# Mutating a minibinder against a DUF1285 domain

A methionine projected from a helix of the target, a DUF1285 domain-containing protein from Bdellovibrionota, and a 66-residue helical minibinder was modelled around it. All structures and outcomes here were computed, not measured, with each mutation's effect judged from how a structure prediction rated the interface.

Target sequence: MADHPDSHPIFVDRETIRLTKEGVFLSDGDEITHGKTVAAFHRFLDRDGEGYFIRIGGDFKRIEVEDTARFVTGIAWKSETEPVELTLASGERENLDPSTIAFRPGRLTCRVGAKREEAKFLRQAYLELLMHALADENGYTLRLGGKTIALGKL

Starting binder: MSAKEIAKEVLSIEDKKERLKEAVKVYKKYKGINASFARKIFKEFLKNLKDPEEMDEILFAIVASN

Predicted starting complex, target first:
Amino acid sequence: MADHPDSHPIFVDRETIRLTKEGVFLSDGDEITHGKTVAAFHRFLDRDGEGYFIRIGGDFKRIEVEDTARFVTGIAWKSETEPVELTLASGERENLDPSTIAFRPGRLTCRVGAKREEAKFLRQAYLELLMHALADENGYTLRLGGKTIALGKL
Amino acid sequence: MSAKEIAKEVLSIEDKKERLKEAVKVYKKYKGINASFARKIFKEFLKNLKDPEEMDEILFAIVASN
């Protein structure tokens, strides 16, 4: 629906938009799958004191967010001493700040953007980063940009 | 065999404990030969697992085997 001609509304009146735990946008329960639309929704998602919304030009829609509003879809690993570069669901890229990592089995998050928002690593990015973990008698660690982050024991 | 085919064979093992052992064994075998191919196999394992706990068990068993 709302496939972005400037002369047409992006959002249908009364449409409920929900961002799922998996980073999927639903319109009245139906998955929005058009890649440019999805990337734009992630990019123009923002929040104020009333909650989350998407604003694209003159189009504005309050949205429901199940868990996190930001998602890491990919990483670029170079070495234990260089920064990890994140790719976000918006298509934007930034360096991982290792001090913001929170981990429990099945859930890895960090903080991203100027507002330091919680971003959840989606499955592929989760696995790709954690492949670089190290094991010792005290549990698992990651060496990220010269810092050591403890992941705990499983 | 391709990385996808190797992973499919391992994941077809019905017993979880045997599946875990085989996943680690296969990964270590190929890591010693071609680390890039071993990473492909590893990614195929983890793309196709449905159980998040099993996914993490295999992931961290492989990490511990390094």

The methionine was M131. Like every residue numbered above 100 here, it belonged to the target, while the lower numbers belonged to the binder. Binder helix 3 lay against L127, E128 and M131. Helix 4 ran from R123 and Y126, past L130 and M131, to F103, Y140 and L154. Each variant was built on the baseline, the best design up to that point, and compared with it.

## K43→L

In binder helix 3, K43 formed a salt bridge with the target's E128. Replacing it with leucine gave a predicted gain, and the variant became the baseline. L43 packed against L127, E128 and M131, although V63 lost touch with M131. Covering these nonpolar neighbours was probably worth more than a salt bridge that had to compete with water.

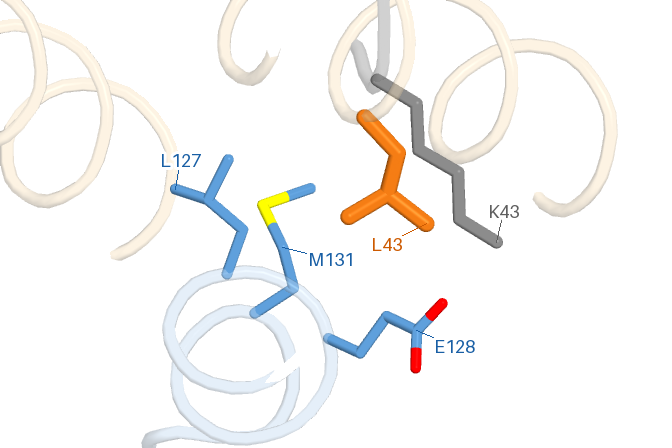
K43→L beside L127, E128 and M131, with the old side chain in gray, the new one in orange and target residues in blue. The close-ups each come from a single predicted structure, whose polar contacts are dashed; only those that persist from model to model count as bonds in the text.

## P52→E

P52, at the start of helix 4, had no steady contact with the target. The glutamate variant ranked about level with the baseline and was not kept. E52 did form a salt bridge with R123, but an ion pair at the edge of the site may have repaid little more than the cost of shedding water.

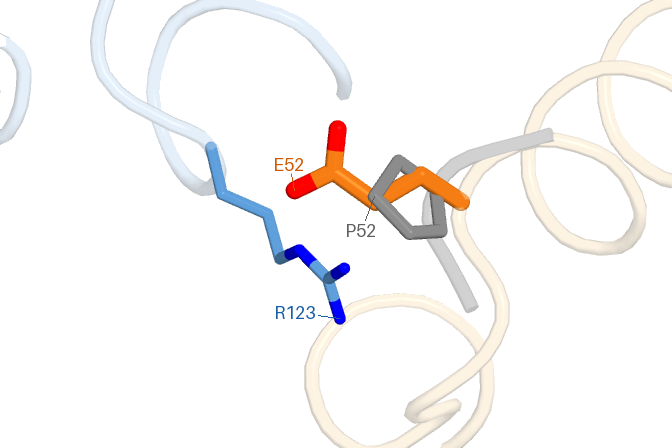
P52→E with the target's R123.

## D56→I

D56 in helix 4 hydrogen-bonded to the backbone of G106 and to Y126, against which it also packed. Isoleucine brought a large predicted loss. I56 rested on F103, P105 and L154, while E57 reached L154 and F60 reached L151. In this background, the added packing apparently could not replace hydrogen bonds that helped position the helix.

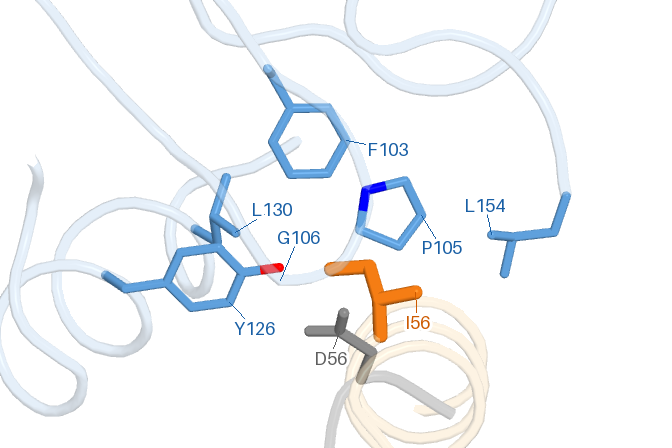
D56→I among F103, P105, G106, Y126, L130 and L154.

## E9→Q + K50→P + P52→E

Neither E9 in helix 1 nor P52 contacted the target steadily, and the loop residue K50 only grazed R123. Predicted affinity was essentially unchanged, so the baseline stood. P50 still grazed R123, Q9 and E52 had no steady partner, and D56 picked up a contact with P105. The E52 salt bridge did not recur, suggesting that it was easily broken.

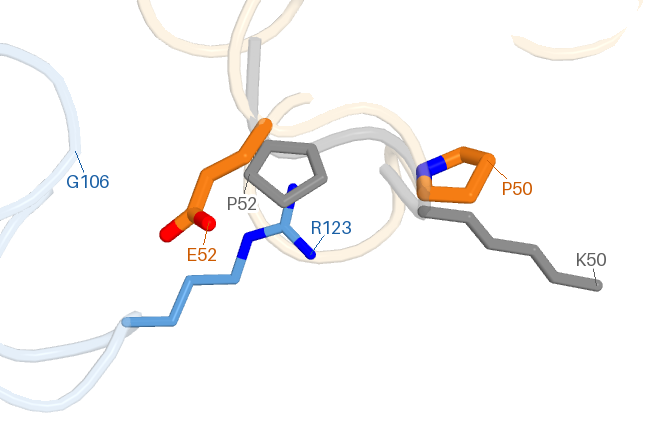
K50→P and P52→E with G106 and R123.

## L46→I

L46 in helix 3 packed against L127. Its isomer was predicted to impair binding and was dropped. I46 touched Q124 as well as L127, and Y27, F42 and V63 gained contacts, but L43 came away from L127 and M131. Branching closer to the backbone may have shifted the helix enough to unseat L43.

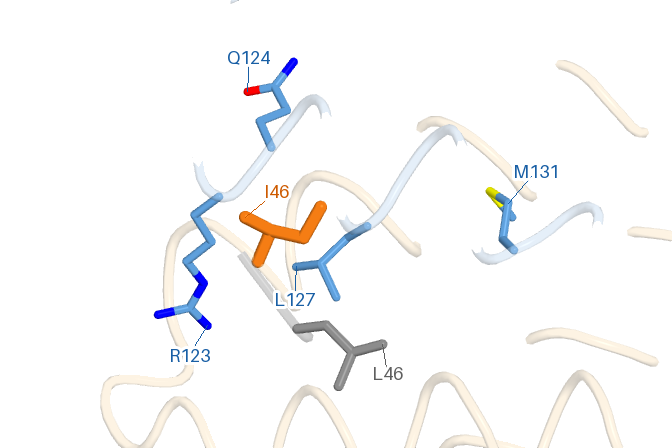
L46→I beside R123, Q124, L127 and M131.

## L20→K

L20 lay in helix 2, with no steady target contact. With lysine there, the design ranked higher and became the baseline, now carrying K43→L and L20→K. K20 did not contact the target either, so the interface offered no explanation. An effect on the binder's own fold or surface charge was possible.

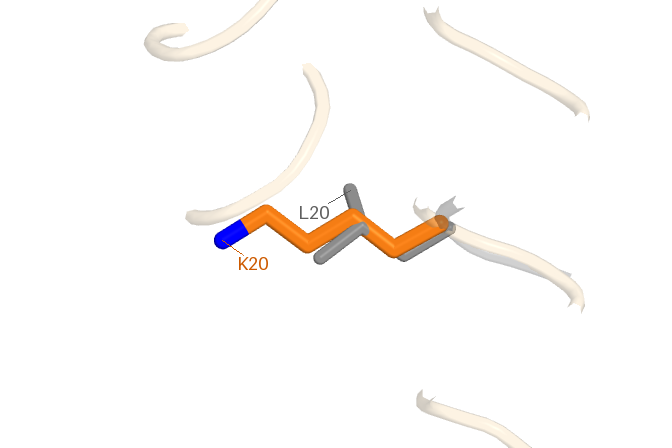
L20→K, with no target residue close enough to be drawn.

## R39→L + L46→E + F60→M

In helix 3, R39 lay against M131 and L46 against L127. In helix 4, F60 packed on F103, Y140 and L154, and its backbone hydrogen-bonded to Y140. The combination ranked far lower. The model could no longer place the binder with confidence. A charge beside L127 and the removal of an aromatic ring were both plausible causes, but the mutations could not be judged separately.

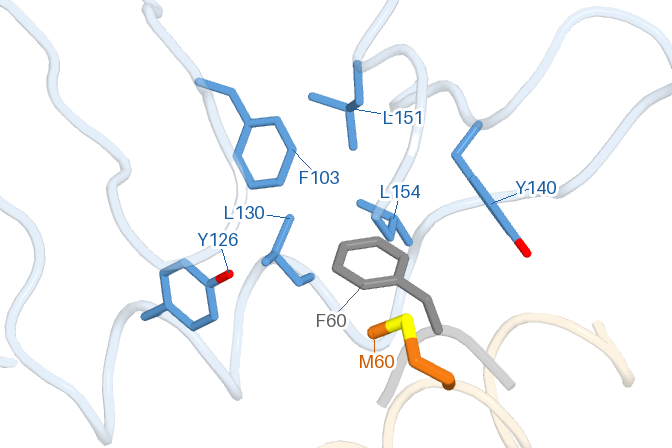
F60→M among F103, Y126, L130, Y140, L151 and L154.

## L43→K + F60→I + V63→L

L43 covered L127, E128 and M131, F60 sat among F103, Y140 and L154, and V63 in helix 4 touched A133, L134 and Y140. Changing all three caused a large predicted loss. Again no reliable binding arrangement emerged. Restoring K43 undid an earlier gain, and the other mutations may have spoiled the fit around Y140, though their individual shares were unknown.

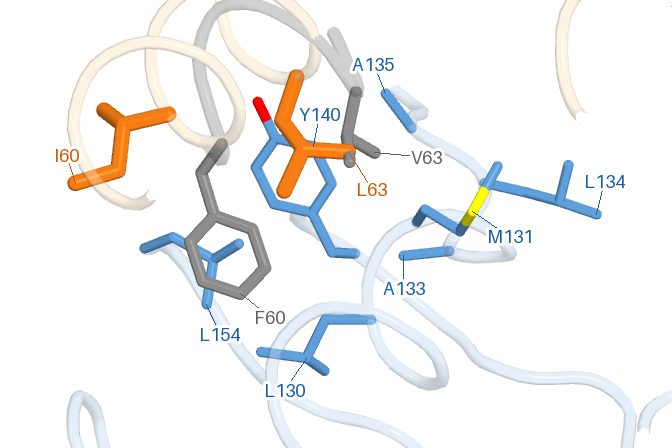
V63→L and F60→I near L130, M131, A133, L134, A135, Y140 and L154.

## D56→I with K20 present

In the baseline containing K20, D56 still hydrogen-bonded to G106 and Y126. Predicted affinity was much lower with isoleucine. As before, I56 packed on F103, P105 and L154, and this time binder residue A64 lost its contact with Y140. This baseline, too, seemed to depend on the aspartate's polar contacts.

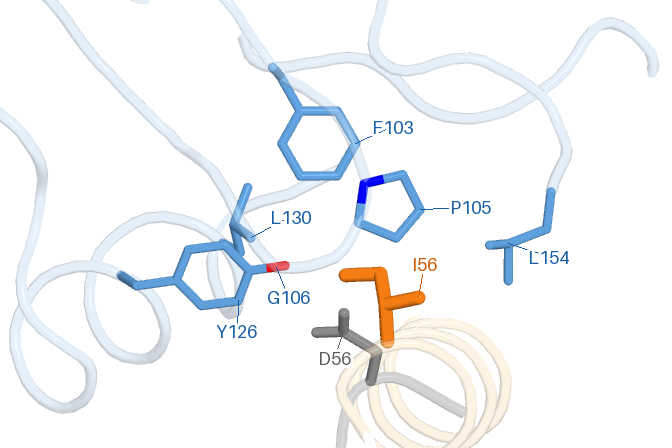
D56→I with F103, P105, G106, Y126, L130 and L154.

## E54→D

E54 in helix 4 had no steady partner on the target. Shortening it by one methylene group was predicted to impair binding severely. D54 had no partner either, but M55 and D56 stopped packing on Y126 and L43 left L127, while R39 paired with E128 and V63 reached M131. Aspartate suits the body of a helix less well than glutamate, which might have caused the rearrangement.

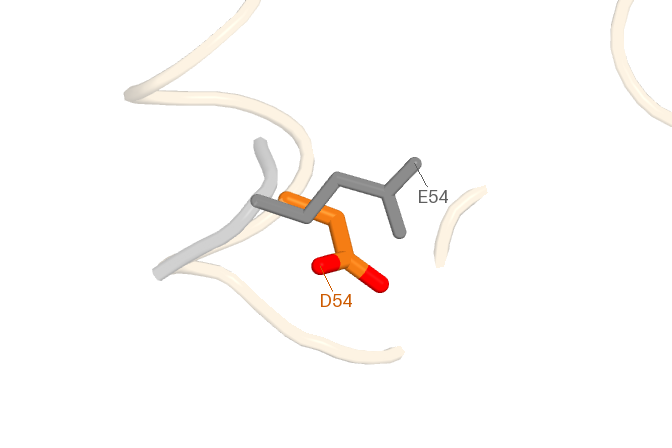
E54→D, with the old binder laid onto the new pose and no target residue close enough to be drawn.

## D56→M

Methionine offered a longer, more flexible replacement for D56, the hydrogen-bonding partner of G106 and Y126. The variant ranked far below the baseline. M56 packed on P105 and Y126 without either hydrogen bond, and A64 lost Y140. Since a second nonpolar shape had fared poorly in this background, the missing polar group seemed the likelier cause.

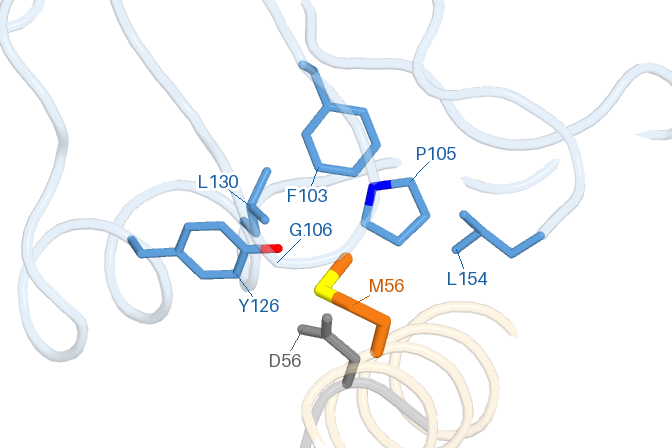
D56→M among F103, P105, G106, Y126, L130 and L154.

## A64→V

A64, near the end of helix 4, packed against Y140. Valine produced a large predicted loss. Despite its size, V64 only brushed A135 and Y140. Farther away, R39 traded M131 for a salt bridge with E128, L43 moved from L127 to Q124, and the backbone of L49 lost its hydrogen bond to R123. The branched side chain may have levered the binder out of position.

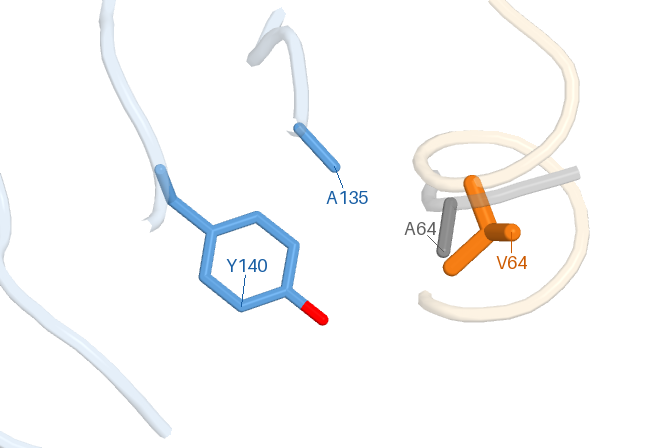
A64→V beside A135 and Y140.

## R39→L + L59→I + N66→Q

R39 touched M131, L59 in helix 4 lay across L127, L130 and M131, and the terminal N66 had no steady contact. Predicted affinity fell sharply. L39 kept the M131 contact and Q66 remained free, but I59 packed only on Y126 and L127. The F60 backbone hydrogen bond and the A64 contact with Y140 both disappeared. A poorer fit at position 59 was a reasonable suspect, although no variant isolated it.

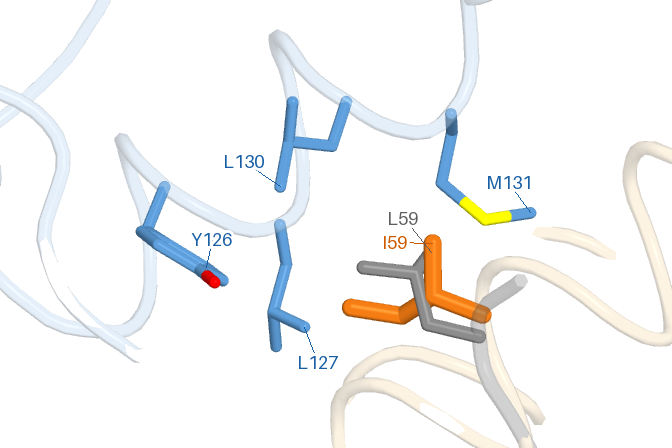
L59→I with Y126, L127, L130 and M131.

## V63→Q

V63 nestled against A133, L134 and Y140. Glutamine was predicted to impair binding greatly. Q63 hydrogen-bonded to the backbone of M131 and still touched A133 and Y140, but it gave up L134, while L59 lost L127 and A64 lost Y140. The new bond probably did not compensate for putting a long polar group in a compact nonpolar space.

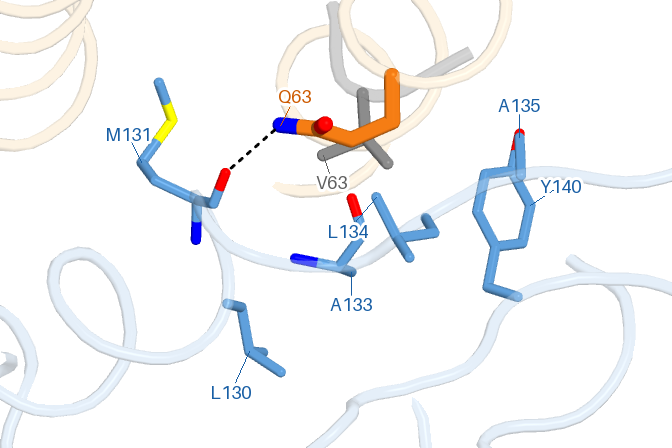
V63→Q among L130, M131, A133, L134, A135 and Y140.

## K47→D

K47 in helix 3 made a backbone hydrogen bond with R123. Although aspartate carried a charge complementary to arginine, it ranked far lower. D47 scarcely reached R123, and L49 also lost its backbone bond to that residue. R39 switched from M131 to E128 and L43 left E128, with F42 and V63 gaining contacts. The mutation may have altered the end of the helix, misaligning the backbone that held R123.

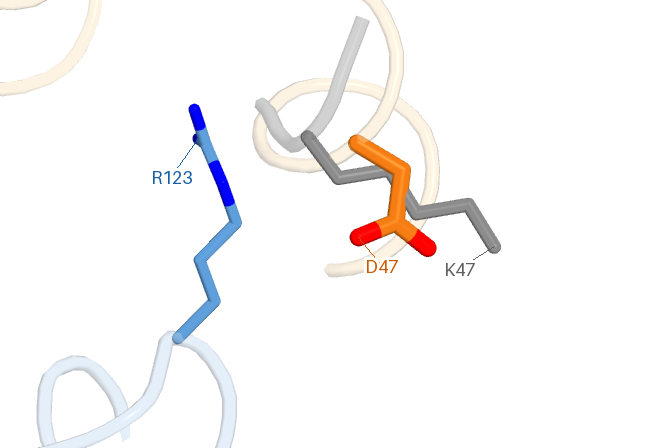
K47→D beside R123, with the old binder laid onto the new pose.

## L43→Y

L43 packed on L127, E128 and M131. Tyrosine gave a predicted loss, and leucine stayed. Y43 hydrogen-bonded to Q124 and packed on Q124, L127 and E128, but no longer on M131. Of the three side chains tried here, only leucine reached the methionine, which may explain why it outranked both lysine and tyrosine.

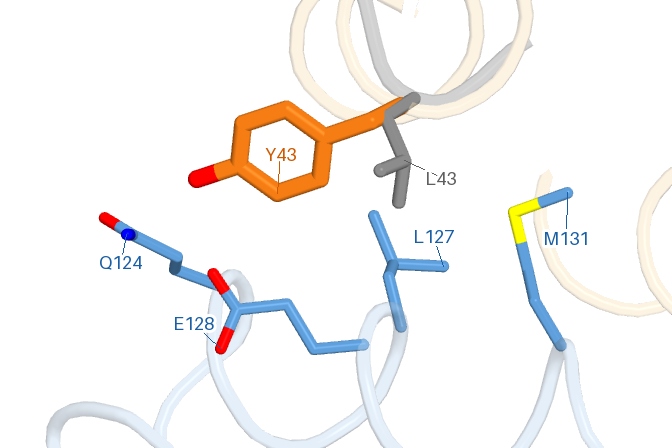
L43→Y with Q124, L127, E128 and M131.

## V10→L + K21→E + F42→M

V10 in helix 1 and K21 in helix 2 had no steady target contacts, and F42 in helix 3 by now only skimmed M131. The combination brought a large predicted gain, and all three mutations entered the baseline. M42 packed on M131, as did V63 once more, while A64 lost Y140. L10 and E21 stayed clear of the target. The flexible methionine may have fitted better than the rigid ring, but the other mutations could have contributed through the binder's fold.

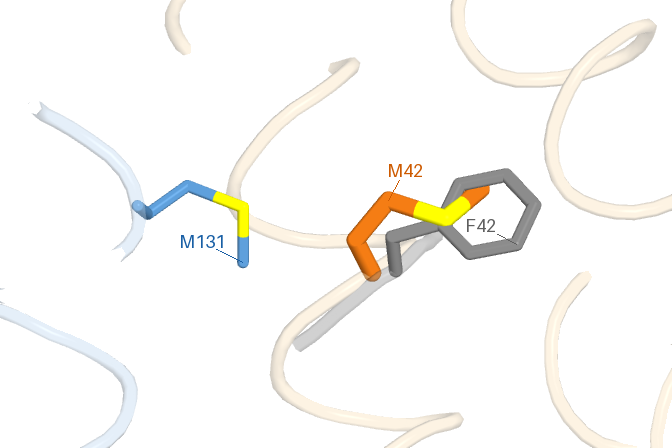
F42→M beside the target's M131.

## D56→I with L10, E21 and M42 present

D56 retained its hydrogen bonds to G106 and Y126 in the new baseline. This time isoleucine left predicted affinity about the same, and the aspartate was kept. I56 packed on P105 and G106, and V63 lost L134. The contacts did not explain the new tolerance, though a better fit elsewhere might have made the hydrogen bonds dispensable. The cost of a mutation evidently depended on its background.

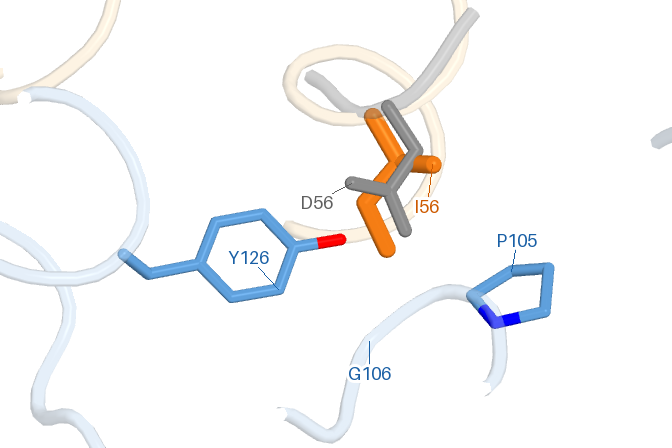
D56→I with P105, G106 and Y126.

## The resulting design

The best design carried V10→L + L20→K + K21→E + F42→M + K43→L. It ranked far higher than the starting binder, and its interface was predicted with confidence.

Final binder: MSAKEIAKELLSIEDKKERKEEAVKVYKKYKGINASFARKIMLEFLKNLKDPEEMDEILFAIVASN

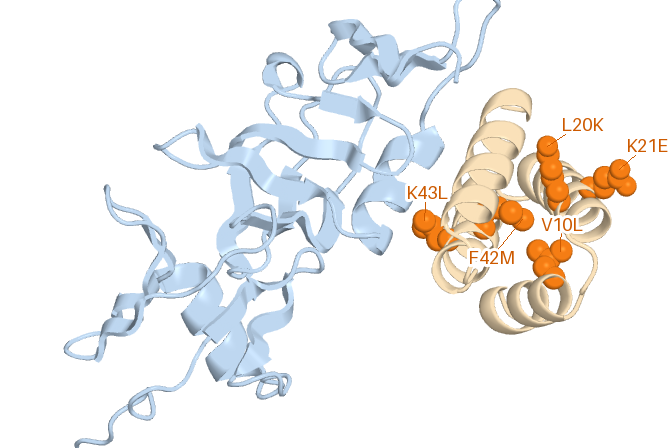
The whole final complex, with the target in pale blue, the binder in pale orange and side chains that differ from the start as orange spheres.

## What the predictions favored

The predictions favored close nonpolar packing around the target's L127 and M131. Binder residues R39, M42, L43, L59 and V63 surrounded the methionine, while L43, L46, M55 and L59 covered L127. Leucine was the preferred side chain among those tried at 43 and 46. Support for methionine at 42 and leucine at 59 came only from combined mutations.

Around Y140, the favored arrangement was a compact nonpolar residue at 63, a small one at 64 and phenylalanine at 60, reaching F103 and L154. Both variants lacking that ring ranked far lower, though each carried other mutations.

Polar contacts flanked this core. The backbones of K47 and L49 held R123, and D56 bonded to G106 and Y126. Aspartate was the safest choice at 56, with isoleucine matching it only in the best background.

The predictions disfavored branching next to the backbone at 46 and 64, tyrosine at 43, glutamine at 63, and aspartate at 47 or 54. A new salt bridge or hydrogen bond was no assurance of a predicted gain, especially when packing was lost with it, and even positions away from the target, such as 20 and 54, could change the ranking.